The target was a STAS/SEC14 domain-containing protein from Deferribacter.

Target sequence: MDRLQVISHKGKTIIYLDFSKATPMEFYQLIEEGKKVISSLQKGSVYTLVNVTDLMGGKEQQLALKDFAEHNKPFVKVGAVVGVTGWRKAVYSLILRLTGRKNLKLCNTLEEAKDWLATQ

Starting nanobody, numbered sequentially along the chain: EVQLVESGGGLVQPGGSLRLSCAASGRTFRIKSLGWFRQAPGKGRELVASIFANGDLTYYPDSVEGRFTISRDNAKRMVYLQMNSLRAEDTAVYYCAASKTYAIKDNVDYWGQGTQVTVSS

All structures and effects on binding described here came from structure prediction, and none was measured in a laboratory.

## Trial 1: N54→L and Y102→F

Combining N54→L in CDR2 with Y102→F in CDR3 left predicted binding unchanged, and neither was kept. N54 had rested against target V6, which the leucine only grazed. F102 retained the tyrosine's packing with target L4, V6 and V37, although the hydrogen bond from its backbone to target S40 disappeared. This suggested that the ring mattered more than the hydroxyl at 102.

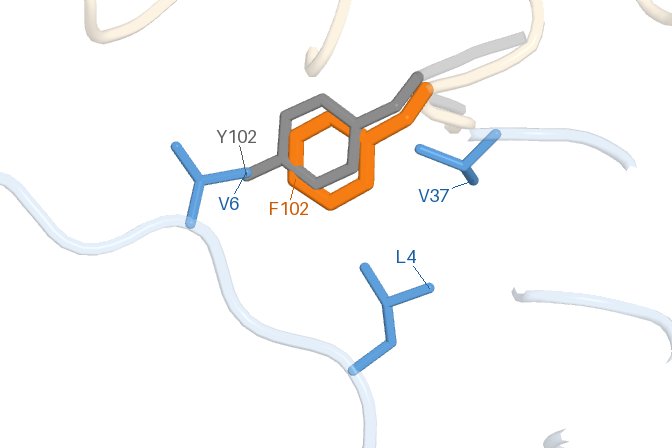
Y102→F beside target L4, V6 and V37, with the old side chain in gray, the new one in orange and target residues in blue. In every panel, a dashed line is a polar contact in that particular model; the text follows the consensus of the predictions, so the two can differ.

## Trial 2: A103→Y

Predicted binding improved with A103→Y in CDR3, and this variant became the parent sequence. The alanine had contacted only K36 on the target helix, whereas the tyrosine lay against both K36 and V37. Its ring probably covered more of the nonpolar surface formed by the valine and the lysine's hydrocarbon stem. In CDR2, the backbone of binder D56 also gained a hydrogen bond to target T13.

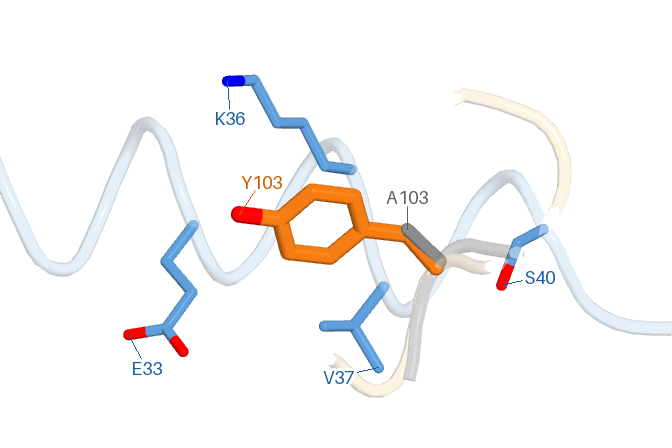
A103→Y with target E33, K36, V37 and S40.

## Trial 3: N107→D

The CDR3 substitution N107→D was predicted to be neutral and was not carried forward. Neither side chain made a lasting contact with the target, so the added negative charge presumably had no partner. Binder F52 lost its contact with target I15 at no apparent cost.

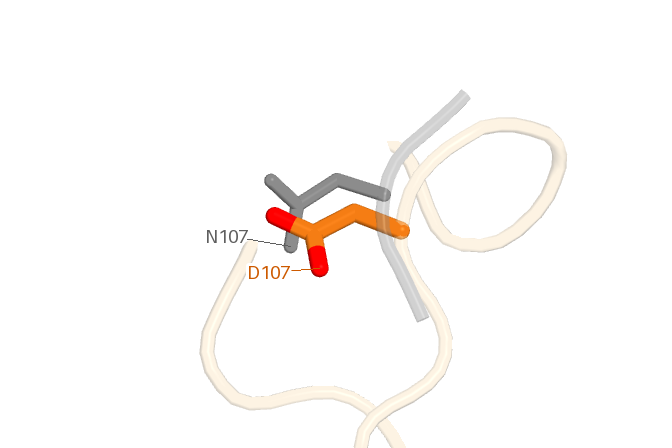
N107→D, with no target residue near enough to be drawn.

## Trial 4: Y59→V and Y103→N

With Y59→V in CDR2 and Y103→N in CDR3, computed binding went down sharply, and the parent sequence stayed as it was. Y59 had spanned target S40, L41 and Q42, but valine reached only S40. N103 merely brushed target K36 and no longer met V37. The binder's framework also lost its hydrogen bonds to target Q42, from the Y60 backbone and from E65.

New contacts from binder Y102 to target Q5 and the V6 backbone did not make up the difference. Removing both rings probably uncovered too much surface, though the cost could not be divided between them.

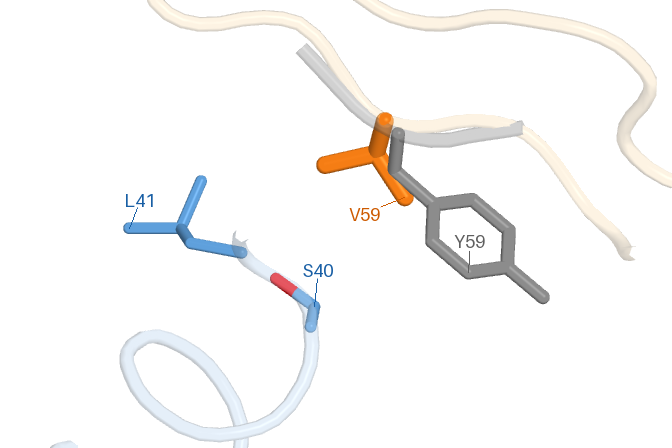
Y59→V near target S40 and L41, with the old binder laid onto the new pose.

## Trial 5: G55→A and Y103→A

Predicted affinity was about the same when G55→A in CDR2 accompanied the reversion Y103→A, so the parent sequence was retained. G55 had skimmed target T13, and A55 skimmed V6 as well. This time A103 contacted both target K36 and V37, as the tyrosine had. Binder D56 and E65 lost their hydrogen bonds to target T13 and Q42, respectively, and binder L57 left target I15.

Given trial 2, A55 may have offset the loss of the ring, but it was not tested alone. Tyrosine at 103 was evidently dispensable in this combination.

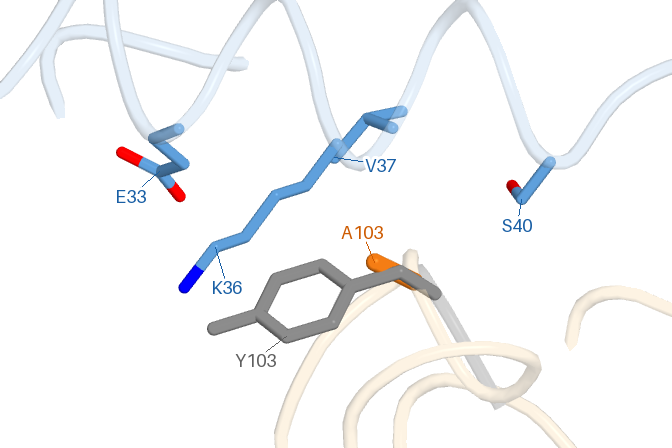
Y103→A alongside target E33, K36, V37 and S40.

## Trial 6: Y59→S

On its own, Y59→S reduced predicted binding and was discarded. The serine formed a hydrogen bond to the backbone of target S40 but gave up the ring's packing across S40, L41 and Q42. The backbones of binder Y60 and Y102 lost their bonds to target Q42 and S40, respectively, while Y102 again picked up target Q5 and the V6 backbone. A small polar group seemed a poor replacement for a broad ring where the target helix runs into a loop.

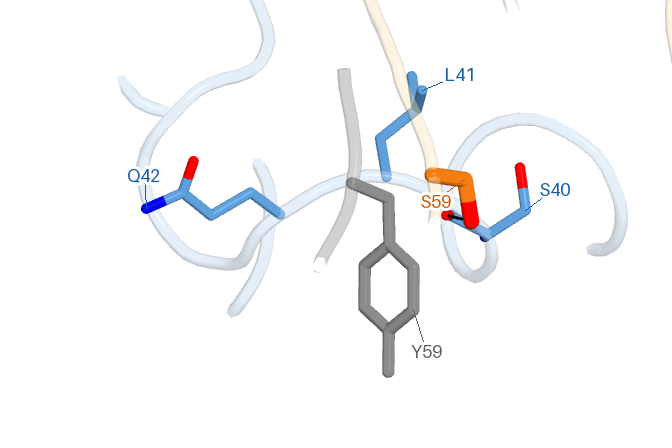
Y59→S next to target S40, L41 and Q42.

## Trial 7: S50→F

S50→F, at the start of CDR2, was predicted to be deleterious and was dropped. The serine had made only glancing contact with target S40, while the phenylalanine settled against S40 and L41. However, binder L57 lost target I15, and binder Y103 lost target V37. Binder Y102 traded its bond to target S40 for the same contacts it had gained in trial 6. The added bulk may have disturbed the fit of its neighbors.

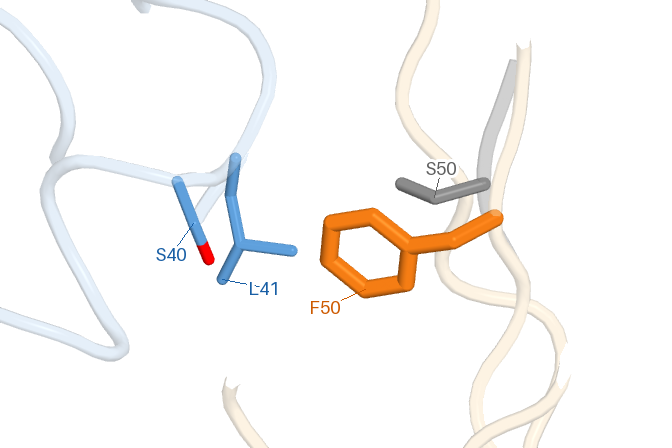
S50→F with target S40 and L41.

## Trial 8: F52→W

Predicted affinity was much lower after F52→W in CDR2, so phenylalanine stayed. F52 had sat on a hydrophobic patch made of target V6, I15 and L41. Tryptophan kept all of these and added V37, and the only loss was the bond from the binder's D56 backbone to target T13. The contacts did not explain so large a drop, although the bigger ring may have fitted the patch awkwardly.

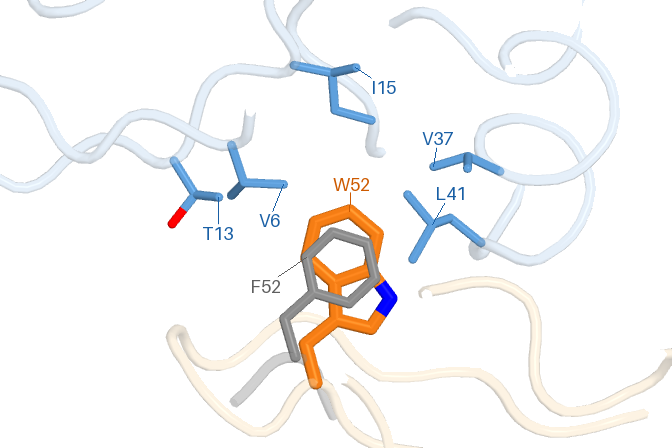
F52→W among target V6, T13, I15, V37 and L41.

## Trial 9: D56→T and T58→H

The CDR2 pair D56→T and T58→H made no appreciable difference to computed binding and was not adopted. D56 had bonded to target T13 through its backbone, and T56 both hydrogen-bonded to that residue and leaned against it. T58 had lightly touched target L41 and Q42, and H58 grazed only Q42. Binder L57 also lost target I15, so small gains and losses may have canceled.

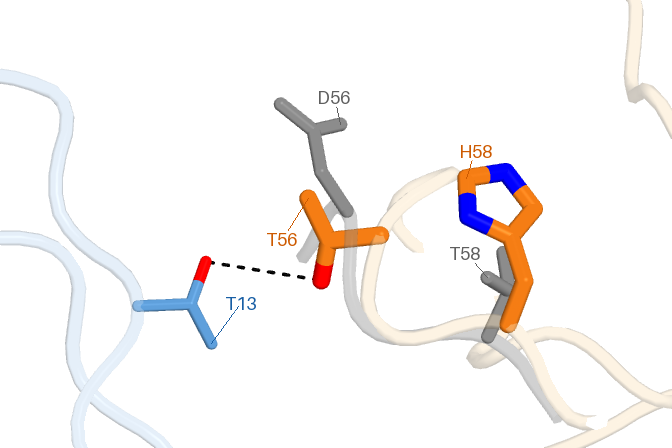
D56→T and T58→H, shown with target T13.

## Trial 10: G55→V and Y103→S

Together, G55→V and Y103→S greatly reduced predicted binding, and both were rejected. The valine made fuller contact with target T13 than glycine had, while S103 held target K36 but lost V37. Binder F52 and L57 both came away from target I15, and the bond from binder D56 to target T13 disappeared. A branched residue at 55 may have displaced CDR2, or serine may have suited the helix surface poorly, and this trial could not separate the two.

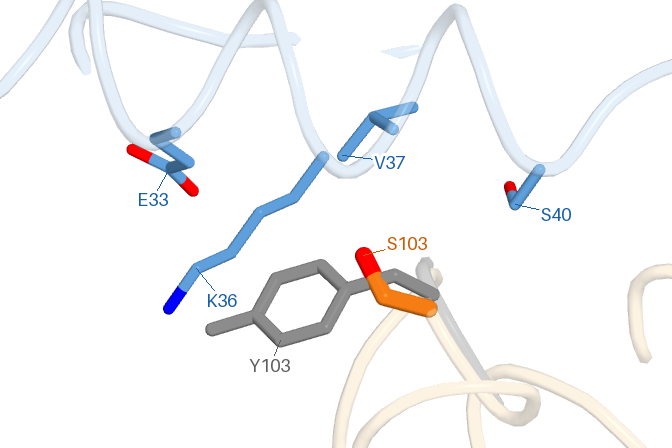
Y103→S facing target E33, K36, V37 and S40.

## Trial 11: L57→F

Computed binding went down with L57→F in CDR2, leaving the parent sequence in place. Leucine had contacted target T13, I15 and L41, and phenylalanine reached I14 and V46 in addition. The contacts alone gave no reason for the decline. As at binder positions 50 and 52, a larger side chain touched more of the target yet fared worse, which suggested limited room around this part of CDR2.

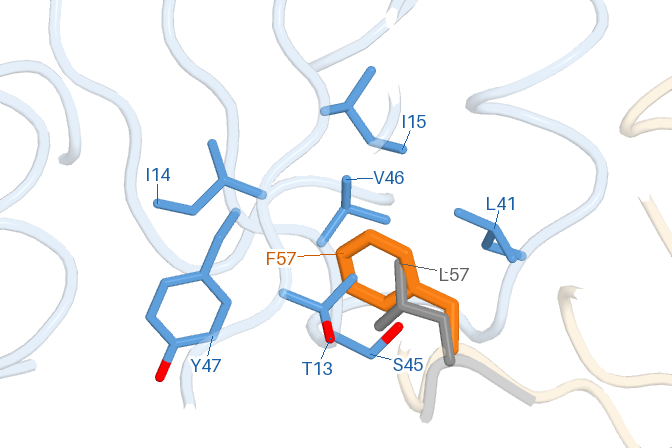
L57→F with target T13, I14, I15, L41, S45, V46 and Y47.

## Trial 12: D106→Y

D106→Y in CDR3 was predicted to be beneficial and joined Y103 in the parent sequence. The aspartate had had no stable partner, whereas the tyrosine lay against target K36 and hydrogen-bonded to S39. Its length, ring and polar tip probably let it recruit more of the helix. That apparently outweighed the loss of backbone bonds from binder D56 and Y102 to target T13 and S40, and of the contact between binder L57 and target I15.

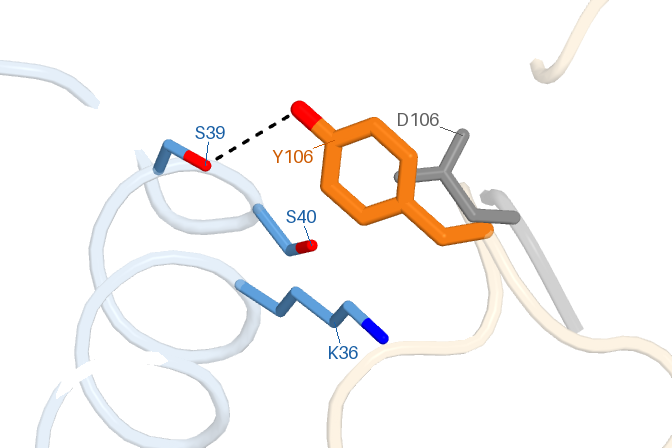
D106→Y beside target K36, S39 and S40.

## Trial 13: Y103→W

Predicted binding was unchanged by Y103→W, and tyrosine was retained. Tryptophan preserved the packing with target K36 and V37 and extended along the helix to E33. There seemed to be room for a larger ring here, but no advantage in the extra reach.

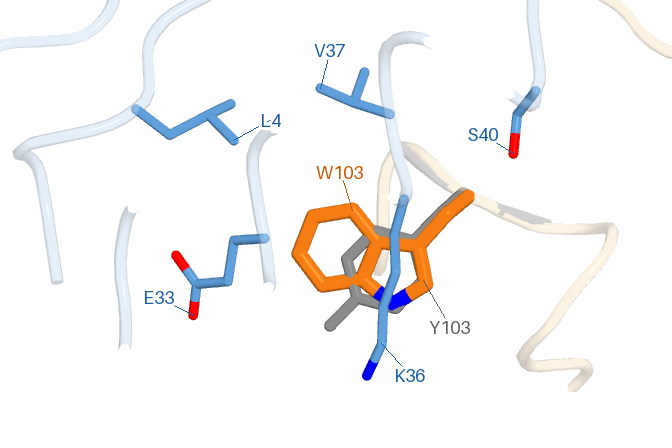
Y103→W near target L4, E33, K36, V37 and S40.

## Trial 14: G55→A and L57→G

Pairing G55→A with L57→G gave higher predicted affinity, and both entered the parent sequence. A55 added a faint contact with target V6 to the one with T13, while G57 only grazed target T13 and L41, where leucine had packed. The gains came nearby: binder F52 reached target T13, the D56 backbone regained its bond to T13, and binder T58 formed a backbone-to-backbone hydrogen bond with target Q42. A salt bridge between binder K32 and target D2 was lost.

Less bulk or more flexibility may have let the CDR2 backbone settle against the target. Neither substitution was tested alone, so the credit belonged to the pair.

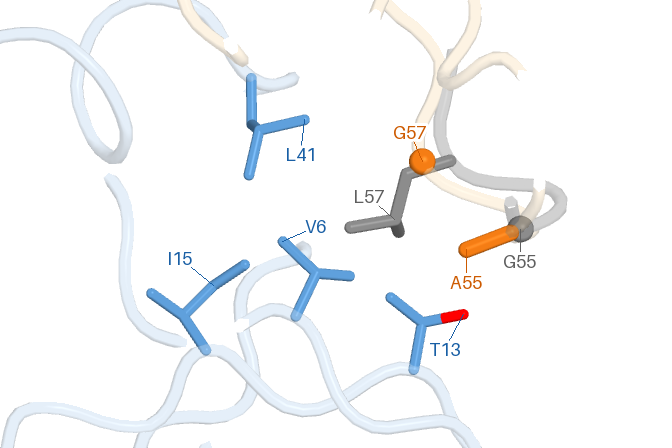
L57→G and G55→A with target V6, T13, I15 and L41.

## Trial 15: Y102→N

Y102→N was predicted to be strongly deleterious and was not kept. Asparagine still met target V6 and V37 but no longer reached L4, and the backbone bond between binder T58 and target Q42 was lost. Since phenylalanine had been tolerated in trial 1, the likely problem was placing a short polar amide on a hydrophobic surface that a ring had covered.

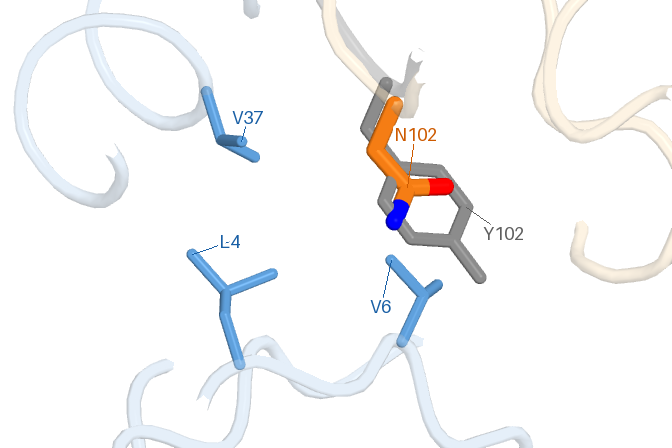
Y102→N next to target L4, V6 and V37.

## Trial 16: K105→Y

Predicted affinity was lower with K105→Y in CDR3, so lysine remained. K105 had rested against target S40, while the tyrosine found no consistent contact. The flexible lysine chain could perhaps follow the end of the helix in a way that a rigid ring could not.

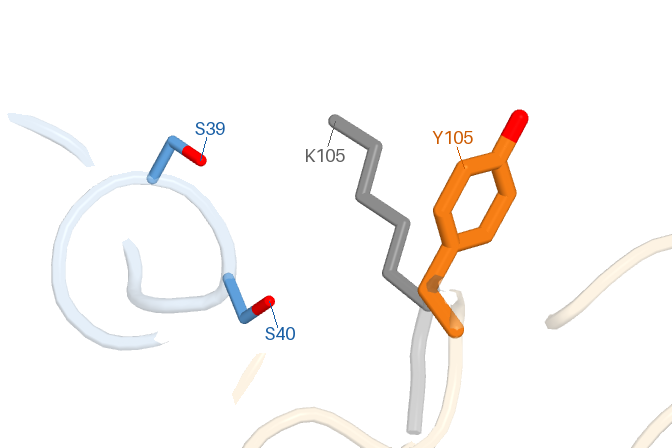
K105→Y with target S39 and S40.

## The final design and what the predictions favored

The best design came from trial 14 and carried G55→A, L57→G, A103→Y and D106→Y. Its predicted binding was greatly improved over the starting nanobody, and its interface was modelled with confidence.

Final sequence: EVQLVESGGGLVQPGGSLRLSCAASGRTFRIKSLGWFRQAPGKGRELVASIFANADGTYYPDSVEGRFTISRDNAKRMVYLQMNSLRAEDTAVYYCAASKTYYIKYNVDYWGQGTQVTVSS

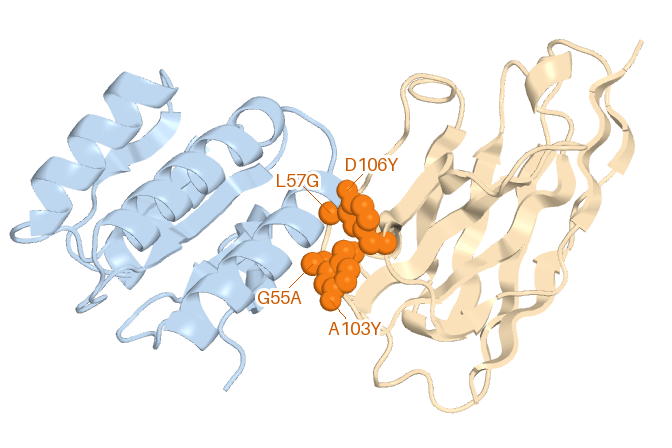
The whole final complex, with the target in pale blue, the binder in pale orange and side chains that differ from the start as orange spheres.

The predictions favored aromatic cover for the target's hydrophobic surface at L4, V6, I15, V37 and L41. This came from phenylalanine at binder position 52 and tyrosine at 102, where phenylalanine also appeared acceptable. Along the target helix, they favored tyrosine or tryptophan at binder 103, tyrosine at 106 for packing and a hydrogen bond, and lysine over tyrosine at 105.

Around target S40 to Q42, the preferred arrangement had the ring of binder Y59 lying across the surface, with binder T58, Y60 and E65 hydrogen-bonding to Q42. Near target T13, the small pair A55 and G57 did best, probably by leaving the binder's backbone free to make hydrogen bonds.

The predictions argued against extra bulk at binder positions 50, 52 and 57, and against small polar replacements for the rings at 59 and 102. Valine at 55 or 59 and asparagine or serine at 103 were also suspect, although each was seen only in a pair. Added contacts were an unreliable guide to predicted affinity, since larger side chains helped at 103 and 106 but hurt in the apparently tighter space around CDR2.